The surface this nanobody covers is made of several short strands and the loops beside them, with a hydrophobic patch next to an acidic stretch. It belongs to a DUF6129 domain-containing protein from Pseudomonadota.

Target sequence: MIAEDTLAKVVAQVDSVGLGEATITALRQAWPGVHFTYCSEDEVPARLKPVADGRDFGVYLVSGAEHCVAFTDHLEAATGLVLAARSEED

Starting nanobody: EVQLVESGGGLVQAGGSLRLFCAASGFTGSGYIDAWLRQAPGKRREWVALIQSDGDTLYADSVKDRFTISRDNAKNTVSLQMNSLKPEDTAIYFCARLDPQLQLLWGQGTQVTVSS

The predicted pose of the binder on its target:
């Protein structure tokens, strides 16, 4: 379960500092009960929609039981966030 | 150590078929998201197919009805059956795995070349 204000704080922090390995490490330290990873938005299934948007990234929810992980659109089921960087076409 | 290794790539004529395999070693358990992605020359890596922990599958529109992702937990392998191949399918194909702690692992890639 991920609170809505946790989601907002995560977005604000990533907007402030940028998306990368250092940011992921800091997020894991700030919210050790939440799992984090990042990738490119082109690497996320196109049918999924982000639950939140930052300046240059989208946020996708995953739910995990002890041995199962799947994308979800429900904060109450979510145990982790996938932070997906958006690319600008040149 | 955990590792993903792709195999099954090669040169095939348009209209042909290939089956890719992703061997997962060092992983204990189940419950992963597994995916295939591809990177064509000069393009960004893009998602192709995904199989969720419960077995649900998702496909990119460009490969729907031609490609099938499957997973064999007993052999610790993920497969991509590719039928009716087109020159546009030419790319390096990568498998990826996401565990319940959101550790994301990538394979090295296998080349698929579809000639006309």
């Amino acid at each position: 379960m991920i609170a809505e204000d946790t989601l907002a704080k995560v977005v604000a922090q990533v907007d402030s500092v940028g998306l990368g390995e250092a940011t992921i490490t800091a997020l894991r330290q700030a919210w050790p009960g939440v799992h984090f990873t990042y990738c490119s938005e082109d690497e996320v299934p196109a049918r999924l929609k982000p639950v939140a948007d930052g300046r240059d990234f989208g946020v996708y929810l995953v739910s995990g039981a002890e041995h199962c992980v799947a994308f979800t659109d429900h904060l109450e089921a979510a145990t982790g966030l996938v932070l997906a960087a958006r690319s600008e076409e040149d | 150590e955990v590792q993903l290794v792709e195999s099954g790539g090669g040169l095939v004529q348009a209209g042909g078929s290939l089956r890719l395999f992703c061997a997962a070693s060092g992983f204990t358990g189940s419950g992963y998201i597994d995916a295939w992605l591809r990177q064509a020359p000069g393009k960004r890596r893009e998602w192709v197919a995904l199989i969720q922990s419960d077995g649900d599958t998702l496909y990119a529109d460009s490969v729907k009805d031609r490609f099938t992702i499957s997973r064999d937990n007993a052999k610790n392998t993920v497969s991509l059956q590719m039928n009716s191949l087109k020159p546009e399918d030419t790319a390096i194909y990568f498998c990826a795995r996401l565990d319940p702690q959101l550790q994301l692992l990538w394979g090295q890639g296998t080349q698929v070349t579809v000639s006309s």

Structures and binding changes alike are computed, reflecting how a prediction model rates each variant's interface, and none is measured. Numbering runs sequentially along each chain, with no antibody scheme.

The nanobody's framework lies against target D42 to P45, CDR1 and CDR2 follow the target's H67 to F71 loop, and CDR3 reaches the strands around target H35 and L81. Each mutant carries one or more swaps in the binder and is compared with the reference, the best design so far.

The first mutant is L98I/D99G, in CDR3. L98 only grazes target T37 and V69, and D99 grazes V69. The modelled interaction gets much weaker, and the nanobody can no longer be placed reliably. A branch near the backbone and a flexible glycine may unsettle the loop, though the two effects cannot be separated.

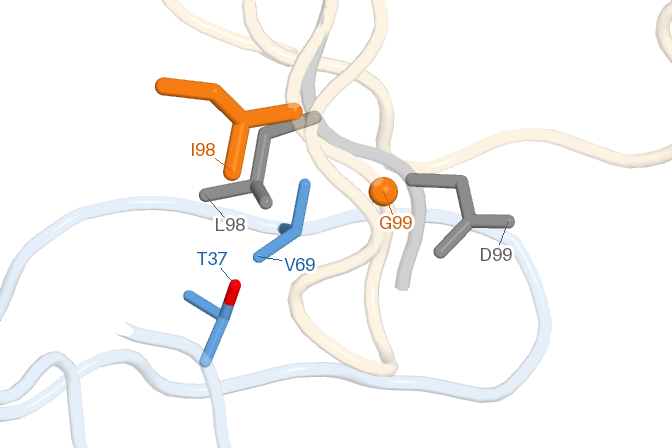
L98I/D99G overlaid on the reference pose near target T37 and V69, with old side chains in gray, new ones in orange and target residues in blue. Here and below, any dashes link polar atoms that lie close in one sampled model; the text counts only contacts that most of the models share.

P100R/Q101E changes the next two CDR3 positions. P100 rests against target H67, C68 and V69, and Q101 against target H35. The pair is predicted to be beneficial and becomes the reference. R100 lies along target A65, E66 and V69 and hydrogen-bonds to the A65 backbone, while E101 stays on H35. Elsewhere, binder R44 gains a salt bridge to target D42, and binder G31 loses its backbone bond to V69. Longer reach, release of proline's constraint or the new charges could each contribute.

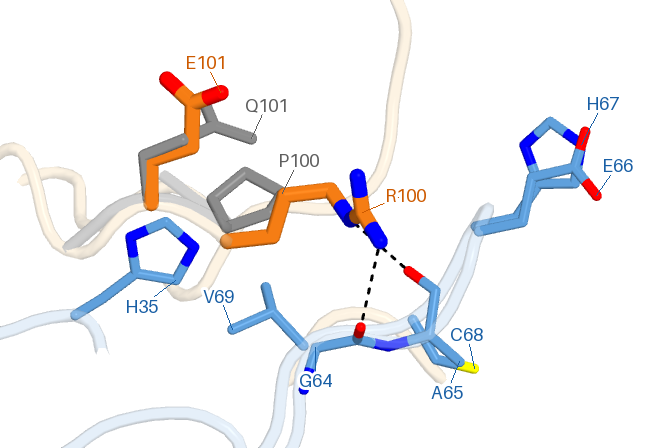
P100R/Q101E with target H35 and the stretch from G64 to V69.

Q52R alters a CDR2 glutamine that sits against target A70 and hydrogen-bonds to the backbone of F71. The swap is predicted to be strongly deleterious, leaving no dependable binding mode. Arginine can also donate hydrogen bonds, but it is probably too long, or its charge too costly, for this spot.

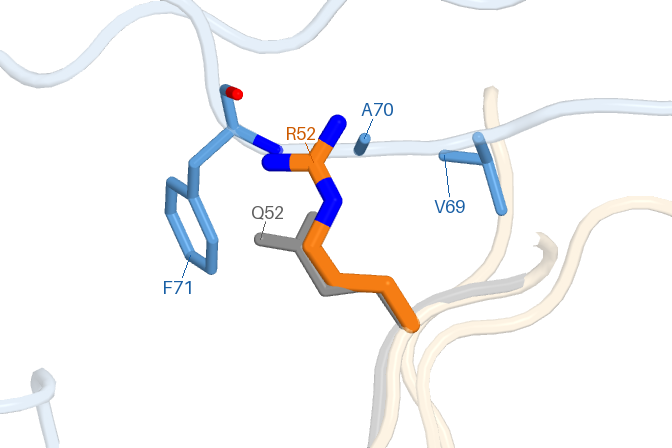
Q52R superimposed on the reference pose, beside target V69, A70 and F71.

L98V shortens the leucine that lightly brushes target T37 and V69. The modelled interaction weakens sharply. Valine still skims V69 but no longer reaches T37, and binder R100 slips off V69. Such faint contacts hardly explain the loss, so leucine may matter mainly by supporting the shape of CDR3.

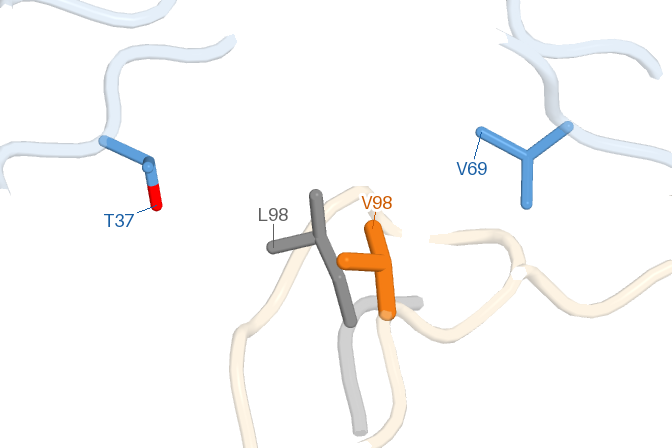
L98V near target T37 and V69.

L102D puts a charge at the CDR3 position that nestles among target H35, F36, T37, V62, G80 and L81. The prediction is strongly deleterious, with no settled arrangement of the two proteins. Aspartate would have to shed water to enter this largely nonpolar pocket, and would probably fill it poorly.

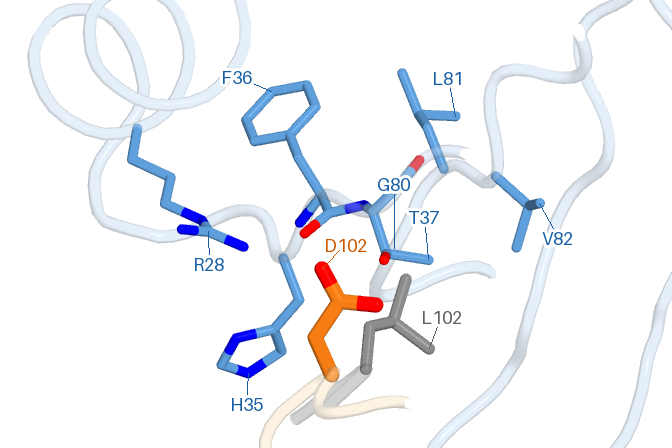
L102D overlaid on the reference pose, among target H35, F36, T37, G80 and L81.

I33V/L102S combines a swap at that pocket leucine with one in CDR1, where I33 lies against target V69, A70 and F71. The modelled interaction becomes far weaker, and the complex is too uncertain to read contacts from. Both swaps remove hydrophobic surface, a plausible cause, but neither can be blamed individually.

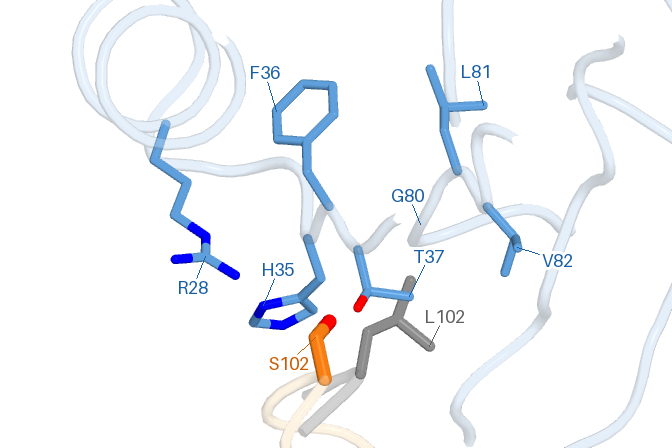
The L102S swap of this mutant, laid onto the reference pose near target H35, F36, T37 and L81.

G29S adds a small side chain to a CDR1 position that has no lasting contact with the target. The modelled interaction gets stronger, and the swap is carried forward. Serine makes no steady contact either, and binder R100 loses both its bond to target A65 and its contact with V69. The contacts do not explain the gain; serine may simply restrain the loop in a useful shape.

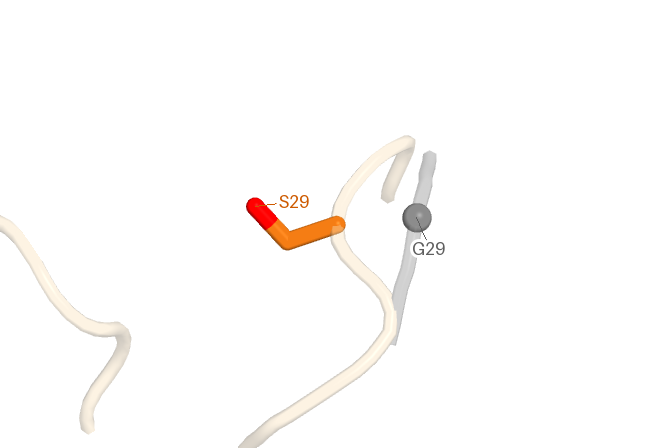
G29S, with no target residue close enough to be drawn.

S53G removes a CDR2 side chain. The serine touches target C68 and V69 and hydrogen-bonds to the V69 backbone through both its hydroxyl and its own backbone. This swap is predicted to be beneficial, and it joins the reference. Glycine keeps the backbone-to-backbone bond. Binder G31 regains its bond to V69, R100 returns to V69 and W47 picks up target A46, although binder S30 loses a hydrogen bond to target H67. Removing the side chain probably lets the loops settle closer, which can be worth more than a hydroxyl's bond.

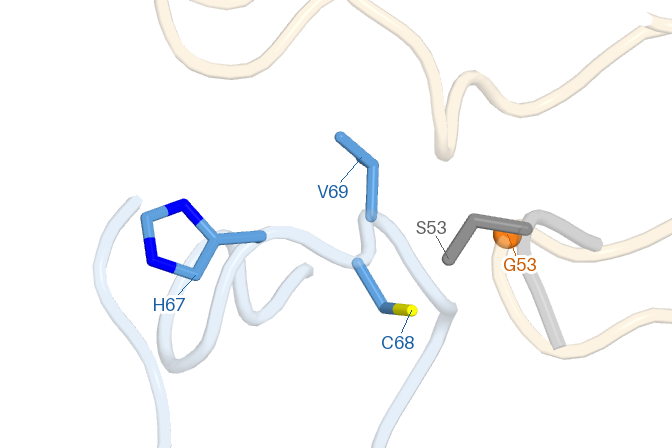
S53G beside target H67, C68 and V69.

Y32I replaces a CDR1 tyrosine that makes only glancing contact with target V69. The modelled interaction gets much weaker. Isoleucine brushes C68 and V69, while binder L50 loses its contact with target F71. The aromatic ring may be bracing the binder's own loops, a role that target contacts would not reveal.

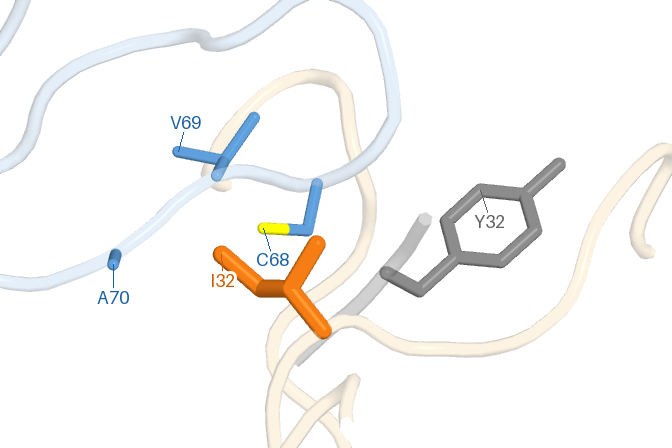
Y32I near target C68, V69 and A70.

G31F/L102H introduces two rings. G31 bonds backbone to backbone with target V69, and L102 occupies the pocket between target H35 and L81. Together the swaps are predicted to be highly deleterious. F31 keeps the V69 bond and adds one to target H67. H102 hydrogen-bonds to target T37 and T79 but gives up F36 and L81. Binder Q52 and L98 gain contacts, while L50 leaves F71 and R100 leaves V69. Polar bonds may be poor compensation for a well-filled pocket, though the phenylalanine could also be responsible.

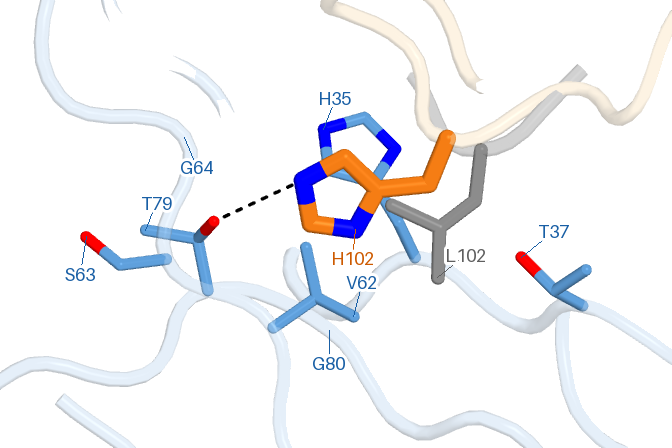
The L102H swap of this mutant, with target H35, T37, V62, T79 and G80.

R100G strips away the CDR3 arginine, which in the current reference hydrogen-bonds to the backbone of target G64 and leans on V69. The change is predicted to be neutral, and the reference keeps R100. Glycine just skims target H35, G64, V69 and T79, and binder D54 gains contact with target C68. The arginine side chain thus seems dispensable here, so the earlier gain from P100R/Q101E may owe more to losing proline or adding glutamate.

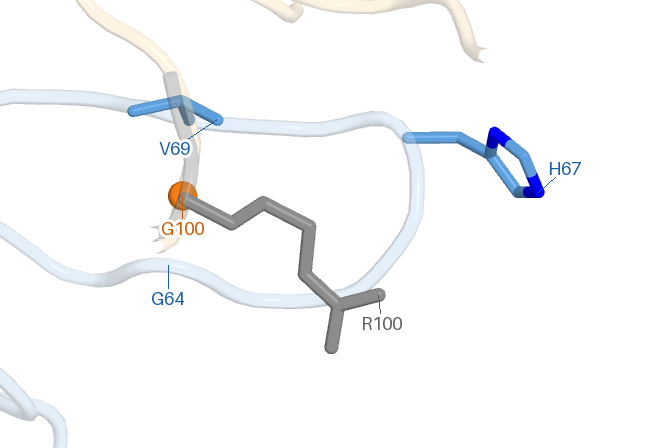
R100G near target G64, H67 and V69.

L98I/L102Y changes two CDR3 leucines. L98 now lightly touches target T37, V62, V69 and V82, and L102 still fills its pocket. A large weakening of the modelled interaction follows. I98 grazes only V69 and target F71. Y102 hydrogen-bonds to target T37, G64 and T79 but, like histidine, loses F36 and L81. Nearby, binder R100 shifts from G64 to target H67, and E101 leaves target H35. The ring probably cannot sit where leucine does, yet isoleucine at 98 is also suspect, since it branches like the valine tried there.

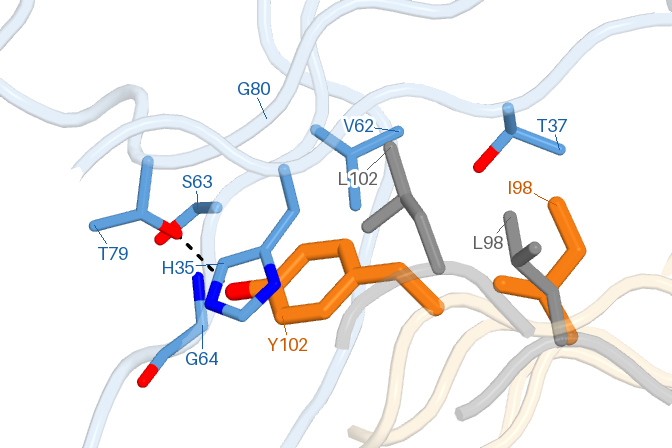
L98I/L102Y with target H35, T37, V62, G64 and T79.

I33Y enlarges the CDR1 residue that rests on target V69, A70 and F71. The predicted effect is severely deleterious, and no convincing complex emerges. The site appears to suit a compact aliphatic group, with too little room for tyrosine's ring and hydroxyl.

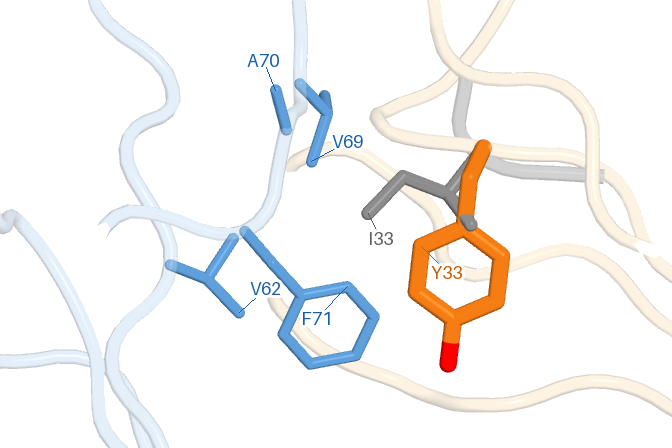
I33Y superimposed on the reference pose, with target V62, V69, A70 and F71.

S30Y places a tyrosine three positions earlier, where serine has only slight contact with target H67. The modelled interaction is essentially unchanged, so the swap is not kept. Tyrosine does settle against H67, but a contact at this probably exposed rim seems to add little.

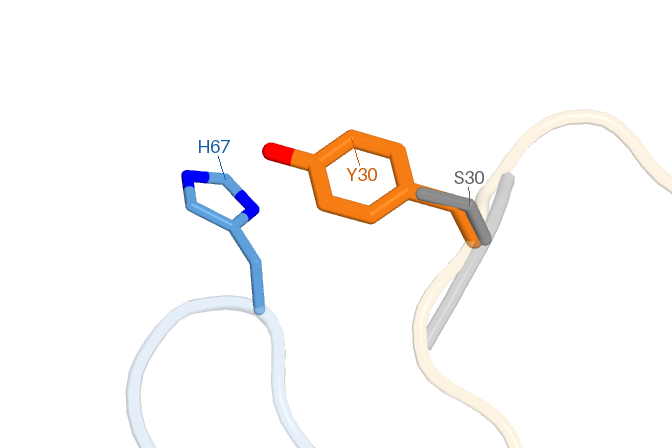
S30Y beside target H67.

G53F adds bulk to the CDR2 glycine whose backbone bonds to target V69. The modelled interaction is far weaker for it. Phenylalanine touches target C68, V69 and A70, but the backbone bond disappears and binder R100 comes off V69. With glycine favored over serine and strongly over phenylalanine, close backbone approach seems to be what this position offers.

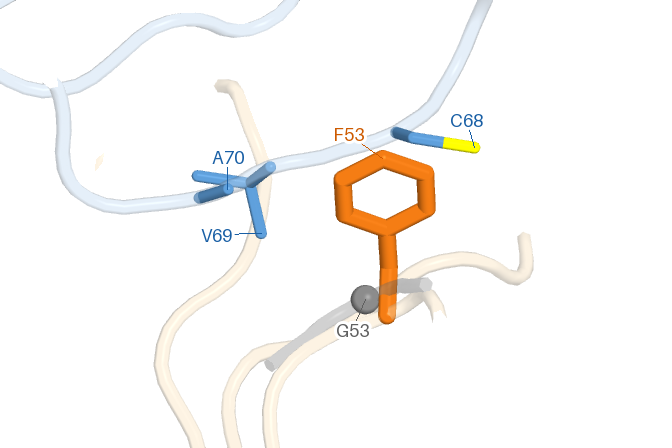
G53F against target C68, V69 and A70.

Q52V/L98W shrinks one side chain and enlarges another. Q52 touches target A70 and bonds to the F71 backbone, while L98 skims target T37, V62, V69 and V82. The combination is predicted to be strongly deleterious, and the nanobody's position becomes uncertain. Valine cannot make glutamine's hydrogen bond and tryptophan may crowd the interface; either could be enough.

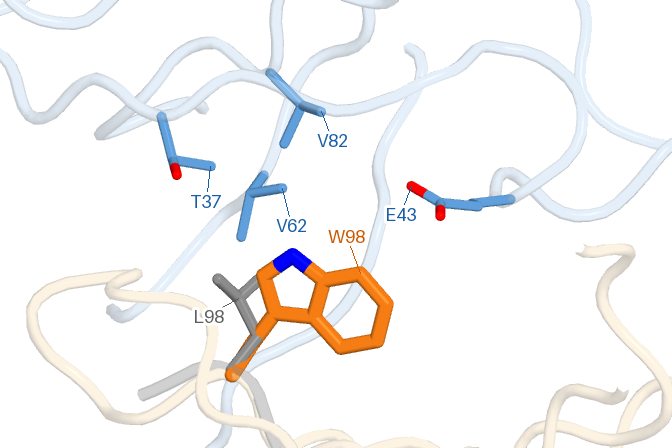
The L98W swap of this mutant, overlaid on the reference pose near target T37, E43, V62 and V82.

L102P substitutes proline for the leucine held by target H35, F36, T37, V62, G80 and L81. The modelled interaction gets much weaker. Proline retains only H35. Binder E101 gains a backbone hydrogen bond to that histidine, and R100 loses its bond to target G64. Although nonpolar, proline is probably too short to fill the pocket, and it may also bend the loop.

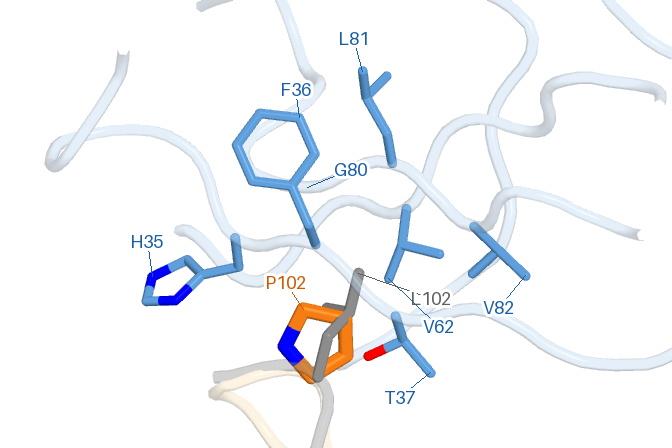
L102P with target H35, F36, T37, V62, G80 and L81.

The best design overall carries G29S/S53G/P100R/Q101E. Its interface is confidently predicted, and its modelled interaction is much stronger than that of the starting nanobody.

Final nanobody: EVQLVESGGGLVQAGGSLRLFCAASGFTSSGYIDAWLRQAPGKRREWVALIQGDGDTLYADSVKDRFTISRDNAKNTVSLQMNSLKPEDTAIYFCARLDRELQLLWGQGTQVTVSS

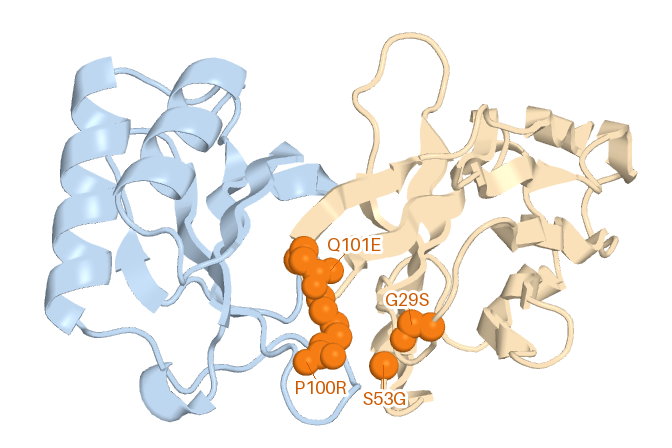
The whole final complex, with the target in pale blue, the binder in pale orange and the side chains that differ from the start as orange spheres.

For this target, the predictions favor a binder with leucine at 102, filling the pocket formed by target H35, F36, T37, V62, G80 and L81. Along the target's V69 to F71 stretch, they favor a compact hydrophobe at binder I33, a neutral hydrogen-bonding side chain at Q52, and glycine at 53, whose backbone joins that of G31 in bonding to V69. Binder L98 and Y32 appear worth keeping despite their faint contacts, and serine is preferred to glycine at 29. R100 and E101 are favored as a pair, although position 100 also tolerates glycine, just as 30 tolerates tyrosine.

The framework supplies the rest of the modelled interface. Binder R44 forms salt bridges with target D42 and E89, binder R45 forms one with E43, and W47 lies along D42 to A46, with L37, L50, L58 and W106 adding nonpolar contacts. No swap tests these positions.

The predictions argue against charge or proline at 102, bulky rings at 33 or 53, arginine at 52, and branching near the backbone at 32 or 98. Polar or aromatic residues at 102 also look unpromising, though they appear only alongside other swaps. Extra hydrogen bonds and contacts are not favored for their own sake when they come at the cost of the filled pocket or the close backbone pairing.